# Shaping a nanobody against a peroxiredoxin

The target, a peroxiredoxin from Acetobacteraceae: MEKHLFLSLSDDSWQRAHYAFVVAAGALSIGRSVTLFAGGQSVKALAKDWSGLSGYIPDAELALKKVAGFKELRDAVIDLGGELMACQAGVAMTDLLPEMLEREVSIRGVVTFLEKSQNHQIFSL

The starting binder, a 123-residue nanobody: DVQLVESGGGLVQPGGSLRLSCAASGRTFSAIPMGWFRQAPGKEREFIGAIGLKRGTLYYALSEKGRFTISRDNSKNTLYLQMNSLRPEDTAVYYCAASERPGLGLPERYAYWGQGTLVTVSS

Predicted complex (target, then binder):
Amino acid sequence: MEKHLFLSLSDDSWQRAHYAFVVAAGALSIGRSVTLFAGGQSVKALAKDWSGLSGYIPDAELALKKVAGFKELRDAVIDLGGELMACQAGVAMTDLLPEMLEREVSIRGVVTFLEKSQNHQIFSL
Amino acid sequence: DVQLVESGGGLVQPGGSLRLSCAASGRTFSAIPMGWFRQAPGKEREFIGAIGLKRGTLYYALSEKGRFTISRDNSKNTLYLQMNSLRPEDTAVYYCAASERPGLGLPERYAYWGQGTLVTVSS
């Protein structure tokens, strides 16, 4: 059985999304596969412009504190082969157009996520 | 399949710089993750760093301490390792490696390896 980590986000918190990418990148770096499903308002964490997240902190401010930036972490997840899924309903709720999402993001329903996560733990943030 | 050929090794004085090249062929270069390793005499292969294909994310071993820079030129299907401030302990055979999955610092995850290029740092 593959050591696949399934992550779920559901609100528009910048802090939770940032930490989800910390966890995702970490898991990928130790050889685990990762699927992250962003539901509800959390689909904004997968947009090219994530500045609409609640509690948004610009990456320039994080760089001054030597903290990994939001874009840096998300890019690492993509490069390490993490799967990023945006909930179809969440995209509709936020009026995001598909082209506003990062290119690697797939738009799927929650049932697809649940089917893929069978026999695996889901870590909800 | 992917074939990798390293070049650019040689003798260099302490404090000097050297740029290694890894020419990739046989498959779309941009389709697979790549990295650099080295092996000093009598030691296991040591991870130097890797570069991601889609976003160019760079990962370096903690021991590298900022002297080495990895870059990629997709137009030439070539991966580079720029080494600065070289020290005698950097003497090793340097290997380019590629994998179908991100391998980071785990040599067993890399399916394709070059023949290696020798770097000697000596006064």

The site spans two helical stretches of the target, Leu28 to Ile30 and Lys71 to Leu80, the loop residues just after each, and a loop from Glu102 to Glu104.

All structures and binding outcomes here are computed predictions, not measurements. Numbering runs sequentially along each chain, without an antibody scheme. Every swap is made in the binder, on the best design so far, called the current lead.

## CDR2 and position 109 of CDR3

Step 1. Claim: swapping arginine 55 to serine and arginine 109 to glutamate leaves binding about the same. True or false?

Result: False; predicted binding is worse. Neither this variant nor the starting design can be placed reliably on the target, so contacts offer no explanation.

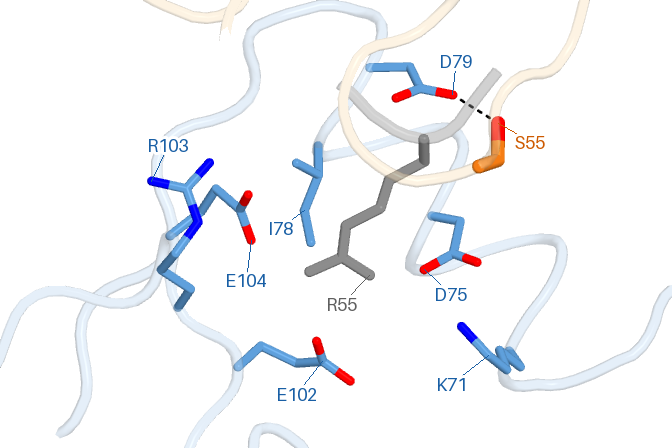
Arginine 55 to serine near target Asp75, Asp79, Glu102 and Glu104, with the old side chain gray, the new one orange and target residues blue. Only one of the repeated predictions is pictured each time, with dashes for its possible hydrogen bonds; a bond that most other predictions lack is treated as absent in the text.

Step 2. Could glycine 56 to aspartate weaken the interaction?

Result: Yes, it is predicted to. The swap adds charge and restricts a flexible backbone position, but the binder's placement stays too uncertain to show whether either matters.

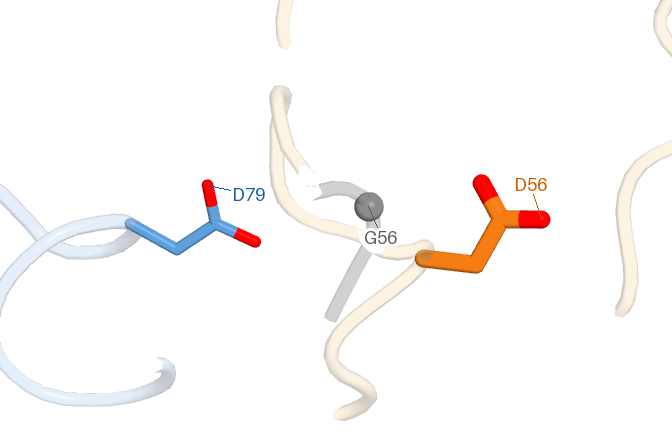
Glycine 56 to aspartate beside target Asp79.

Step 3. Say we swap glycine 52 to aspartate and arginine 109 to leucine. Gain, loss, or no real change?

Result: A predicted loss. There is still no dependable binding geometry, and the two effects cannot be separated.

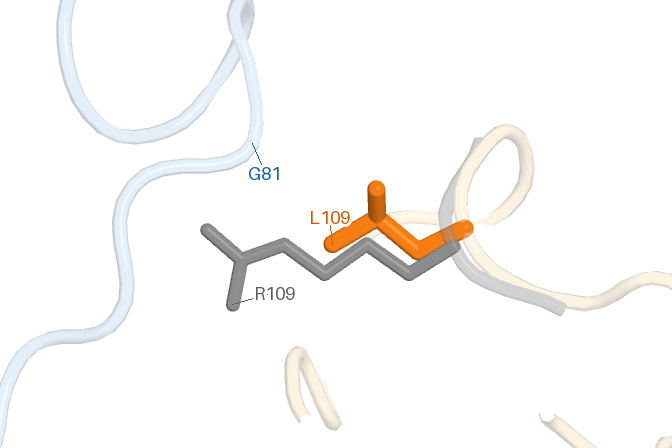
Arginine 109 to leucine near target Gly81, with the old binder overlaid on the new pose.

Step 4. True or false: glycine 52 to lysine, arginine 55 to histidine and tyrosine 59 to tryptophan together make the binder hold less tightly.

Result: True, modelled binding is weaker. The pose remains unsettled, leaving the cause unknown.

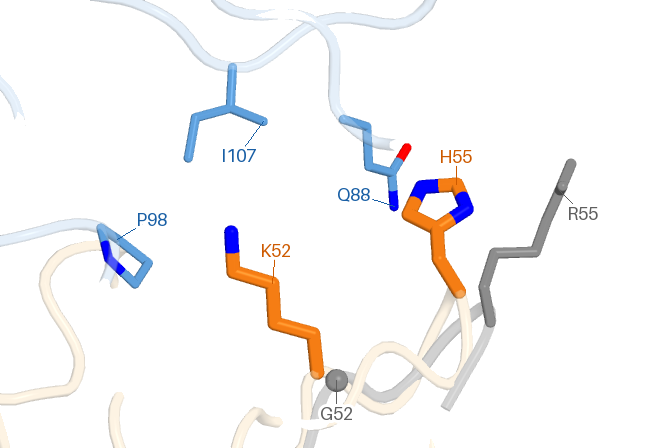
Arginine 55 to histidine and glycine 52 to lysine near target Gln88, Pro98 and Ile107, with the old binder overlaid on the new pose.

Step 5. What verdict would you give threonine 57 to serine?

Result: Neutral; predicted binding is about flat. Serine keeps the hydroxyl and drops a methyl group, and the binder still finds no definite seat. The starting design remains the current lead.

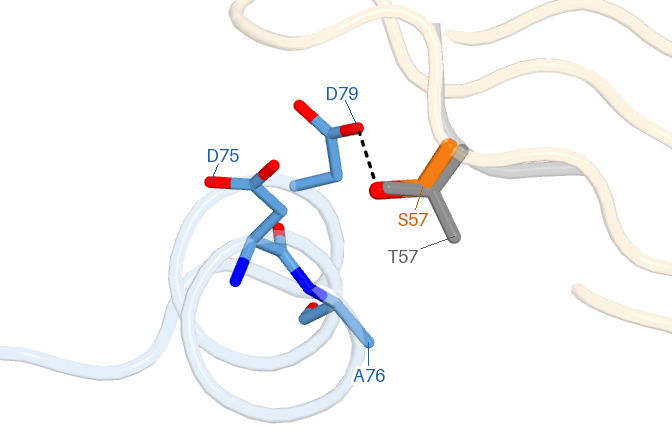
Threonine 57 to serine near target Asp75, Ala76 and Asp79.

## Around CDR1 and CDR2

Step 6. Claim: with proline 33 to leucine, the variant and the current lead bind about equally. True or false?

Result: False; the variant is predicted to bind far better and becomes the current lead. A well-defined pose appears, with binder Leu33 resting against target Leu80. Leucine reaches further than proline and frees the backbone from proline's ring, so hydrophobic packing, a changed CDR1 shape, or both may explain the gain.

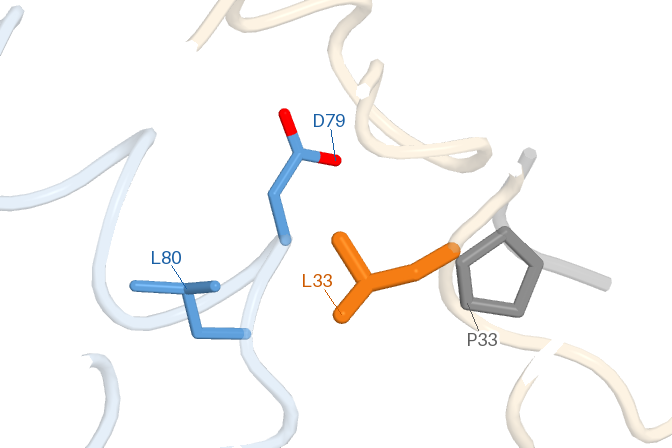
Proline 33 to leucine beside target Asp79 and Leu80.

Step 7. Could leucine 53 to asparagine plus arginine 55 to asparagine weaken the interaction?

Result: Yes, predicted binding is far weaker, and the pose becomes uncertain again. In the current lead, Leu53 only grazes target Asp79. Binder Arg55, despite the like charge of target Lys71 nearby, forms salt bridges with target Asp75, Glu102 and Glu104. It also lies along target Asp75, Ile78 and Asp79, hydrogen-bonding to the last through its backbone. Short, neutral asparagine cannot form salt bridges, which is the likelier cause, though neither swap is tested alone.

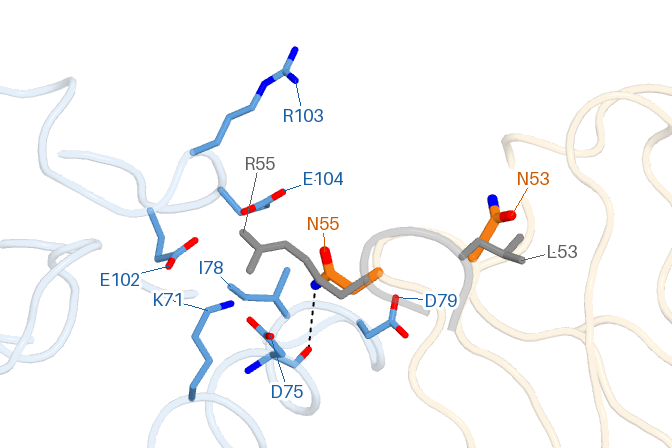
Arginine 55 to asparagine and leucine 53 to asparagine near target Asp75, Asp79, Glu102 and Glu104.

Step 8. Say we combine threonine 57 to serine with arginine 109 to lysine. Gain, loss, or no real change?

Result: A predicted gain, and both swaps carry forward. Binder Ser57 keeps threonine's packing and hydrogen bonds with target Asp79 but no longer leans on target Ala76. Binder Lys109 keeps the salt bridge to target Glu2 while giving up arginine's contacts with target Gly31. These losses do not explain the improvement. Step 5 tested serine before Leu33 was present, so it cannot settle which swap helps here.

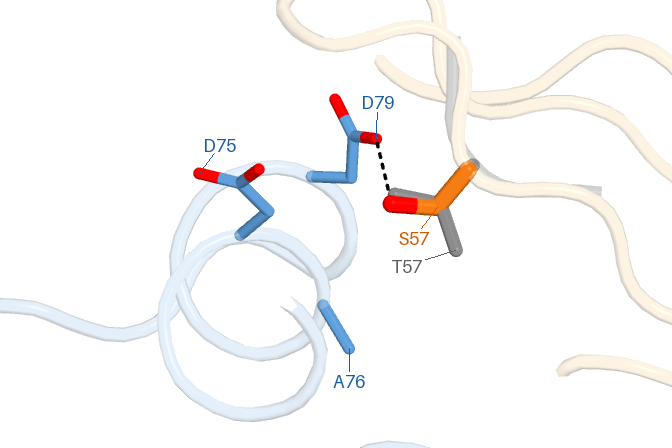
Threonine 57 to serine beside target Asp75, Ala76 and Asp79.

Step 9. True or false: isoleucine 32 to tyrosine, glycine 52 to phenylalanine and tyrosine 59 to leucine together loosen binding.

Result: True, predicted binding is far worse, and no reliable pose survives. In the current lead, Ile32 and Tyr59 both meet target Leu80, Tyr59 also covers target Ala76, and Gly52 skims target Asp79. Rings at 32 and 52 might crowd this helix, and leucine might replace tyrosine poorly, but no single swap can be blamed.

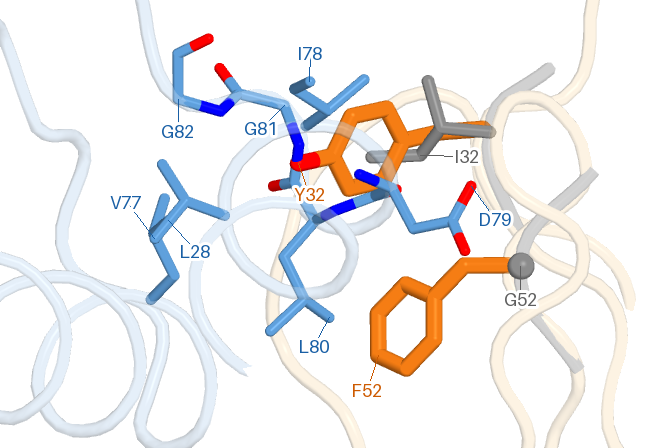
Isoleucine 32 to tyrosine and glycine 52 to phenylalanine near target Leu28, Asp79 and Leu80, with the variant overlaid on the earlier design's pose.

Step 10. What verdict would you give lysine 54 to asparagine, arginine 55 to histidine and glycine 56 to lysine?

Result: Strongly unfavourable; predicted binding falls steeply and the placement becomes doubtful. All three original residues hydrogen-bond to target Asp79 through their backbones, and binder Lys54 also lies against target Ile78. The swaps may distort this turn as well as remove arginine's charge.

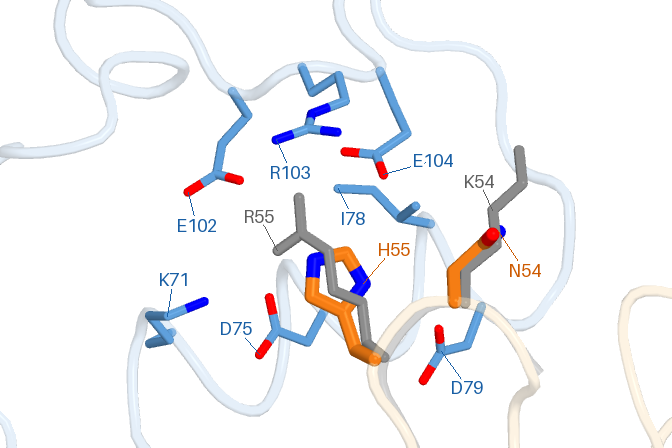
Arginine 55 to histidine and lysine 54 to asparagine near target Asp75, Ile78, Asp79 and Glu104.

## CDR3 and its neighbouring loops

Step 11. Claim: glycine 103 to histidine leaves binding about equal to the current lead's. True or false?

Result: False; computed binding is far worse. Binder Gly103 makes a backbone-to-backbone hydrogen bond with target Leu28, whereas histidine bonds to target Glu2 and rests on target Gly31. Binder Leu104 loses its backbone bond to target Ser29, Lys109 loses its salt bridge, and Pro102 trades target Gly31 for Leu80. A new bond from binder Ser57 to target Ala76 does not compensate. Glycine's small size probably lets the two backbones meet.

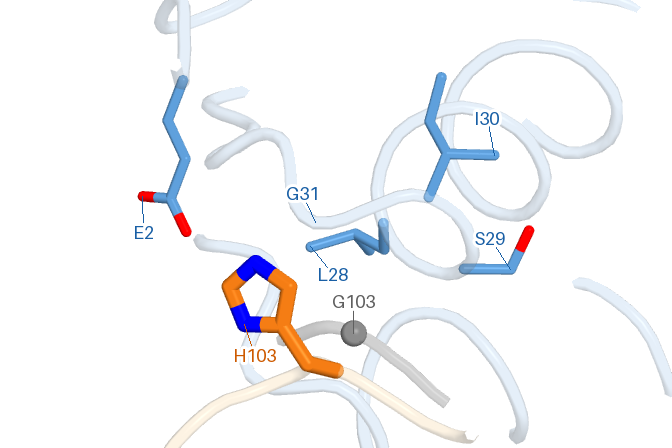
Glycine 103 to histidine near target Glu2, Leu28, Ser29 and Gly31.

Step 12. Could lysine 54 to tyrosine weaken the interaction?

Result: Yes, weaker binding is expected. The backbone bond to target Asp79 survives, but packing against target Ile78 disappears. Lysine's flexible hydrocarbon stem seems to fit there better than a rigid ring.

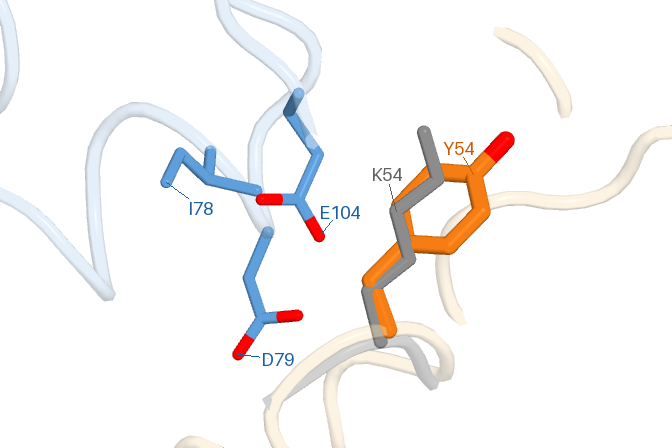
Lysine 54 to tyrosine near target Ile78, Asp79 and Glu104.

Step 13. Say we swap phenylalanine 29 to serine, leucine 58 to threonine and glycine 105 to asparagine. Gain, loss, or no real change?

Result: A predicted gain, and all three join the current lead. None of the old residues touches the target consistently, and of the new ones only Asn105 brushes it, at target Ser29. Elsewhere, binder Tyr59 gains packing and a hydrogen bond with target Asp79, and binder Leu106 settles against target Ile30. Binder Gly56 and Ser57 give up some of their hold on Asp79. The benefit looks indirect and cannot be assigned to one swap.

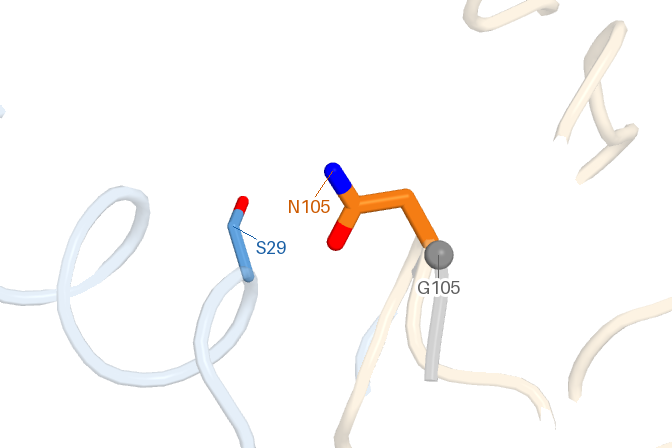
Glycine 105 to asparagine beside target Ser29.

Step 14. True or false: with isoleucine 32 to leucine and glycine 56 to aspartate, the variant binds less tightly than the current lead.

Result: False; predicted binding is roughly equal, and neither swap is kept. Binder residue 32 shifts from target Leu80 to Gly81, residue 56 only skims target Asp79 either way, and binder Ser57 loses its backbone bond to Asp79. Aspartate at 56 was unfavourable in step 2, so its effect may depend on the surrounding sequence.

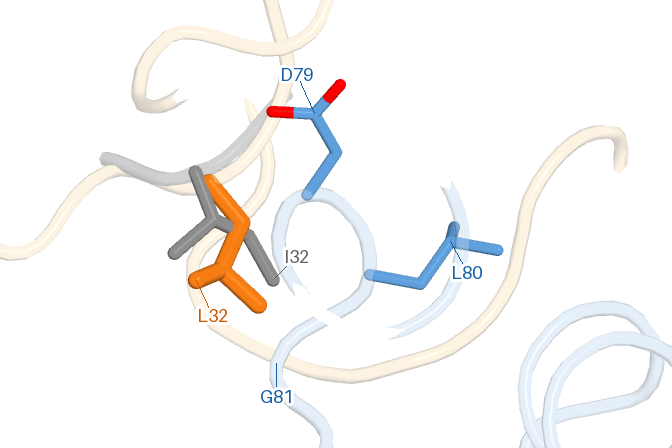
Isoleucine 32 to leucine near target Asp79, Leu80 and Gly81.

Step 15. What verdict would you give leucine 104 to isoleucine with leucine 106 to histidine?

Result: Unfavourable; modelled binding goes down. Binder Ile104 preserves leucine's contacts with target Ser29 and Leu80, but binder His106 hardly reaches target Ile30. Binder Tyr59 lets go of target Ala76 and Asp79, while Gly56 and Ser57 regain their Asp79 contacts. Polar histidine may suit Ile30 poorly, although branched isoleucine could also shift the loop.

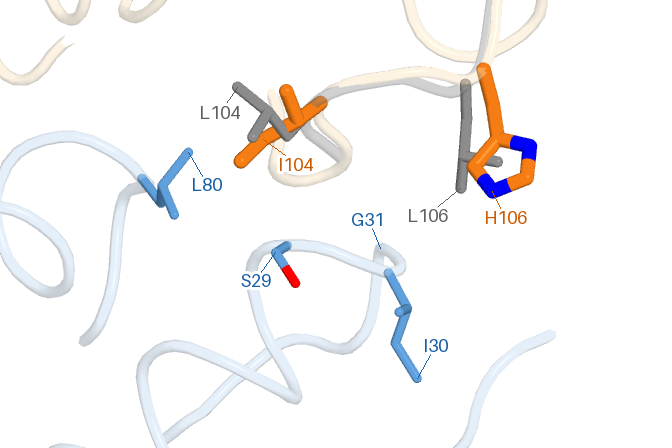
Leucine 104 to isoleucine and leucine 106 to histidine near target Ser29, Ile30 and Leu80.

Step 16. Claim: lysine 54 to arginine, arginine 55 to phenylalanine and serine 57 to alanine leave binding about the same. True or false?

Result: False; predicted binding is far worse, so the current lead stands. Binder Phe55 retains arginine's packing and backbone bond but none of its salt bridges. Binder Arg54 pairs with target Glu104, yet leaves target Ile78 and approaches the like charge of target Arg103. Binder Ala57 lacks serine's backbone bond to target Asp79, and Tyr59 stops packing there. Losing the charge at 55 plausibly matters, though the swaps are not separated.

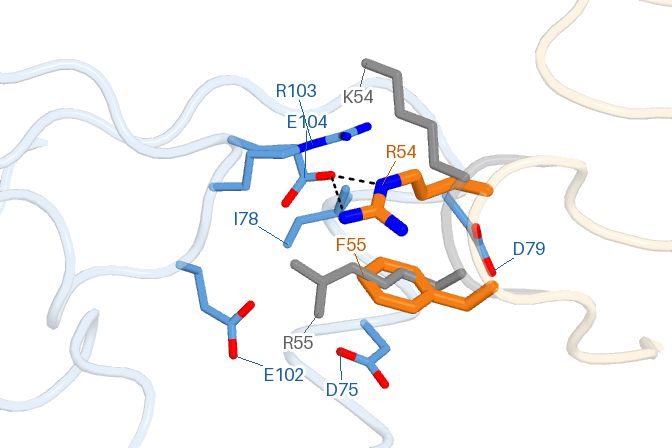
Arginine 55 to phenylalanine and lysine 54 to arginine near target Asp75, Glu102, Arg103 and Glu104.

## The whole interface

The best design overall comes from step 13: DVQLVESGGGLVQPGGSLRLSCAASGRTSSAILMGWFRQAPGKEREFIGAIGLKRGSTYYALSEKGRFTISRDNSKNTLYLQMNSLRPEDTAVYYCAASERPGLNLPEKYAYWGQGTLVTVSS

It carries Ser29, Leu33, Ser57, Thr58, Asn105 and Lys109, has a confidently modelled interface, and is predicted to bind far better than the start.

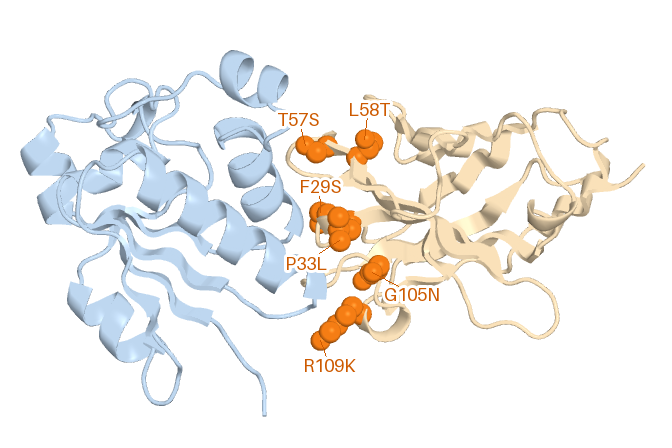
The final complex, with the target pale blue, the binder pale orange and side chains that differ from the start as orange spheres.

The predictions favour a binder that covers target Leu80 with aliphatic side chains at positions 32, 33 and 104. Leucine at 33 has the clearest support, as the only swap that helps when tested alone. A leucine at binder position 106 extends the hydrophobic contact to target Ile30.

At the target's acidic patch of Asp75, Glu102 and Glu104, they favour a long, positive arginine at binder position 55. Every variant replacing it fares worse, though always alongside other swaps. Nearby, binder Lys54 packs against target Ile78, while Tyr59 and the backbones of 54, 55 and 57 hydrogen-bond to target Asp79.

In CDR3, they favour glycine at 103, with the backbones of 103 and 104 bonded to target Leu28 and Ser29. They argue against proline at binder position 33, tyrosine at 54, an uncharged residue at 55, a bulky one at 103 and, less certainly, larger side chains at 52 or a polar one at 106.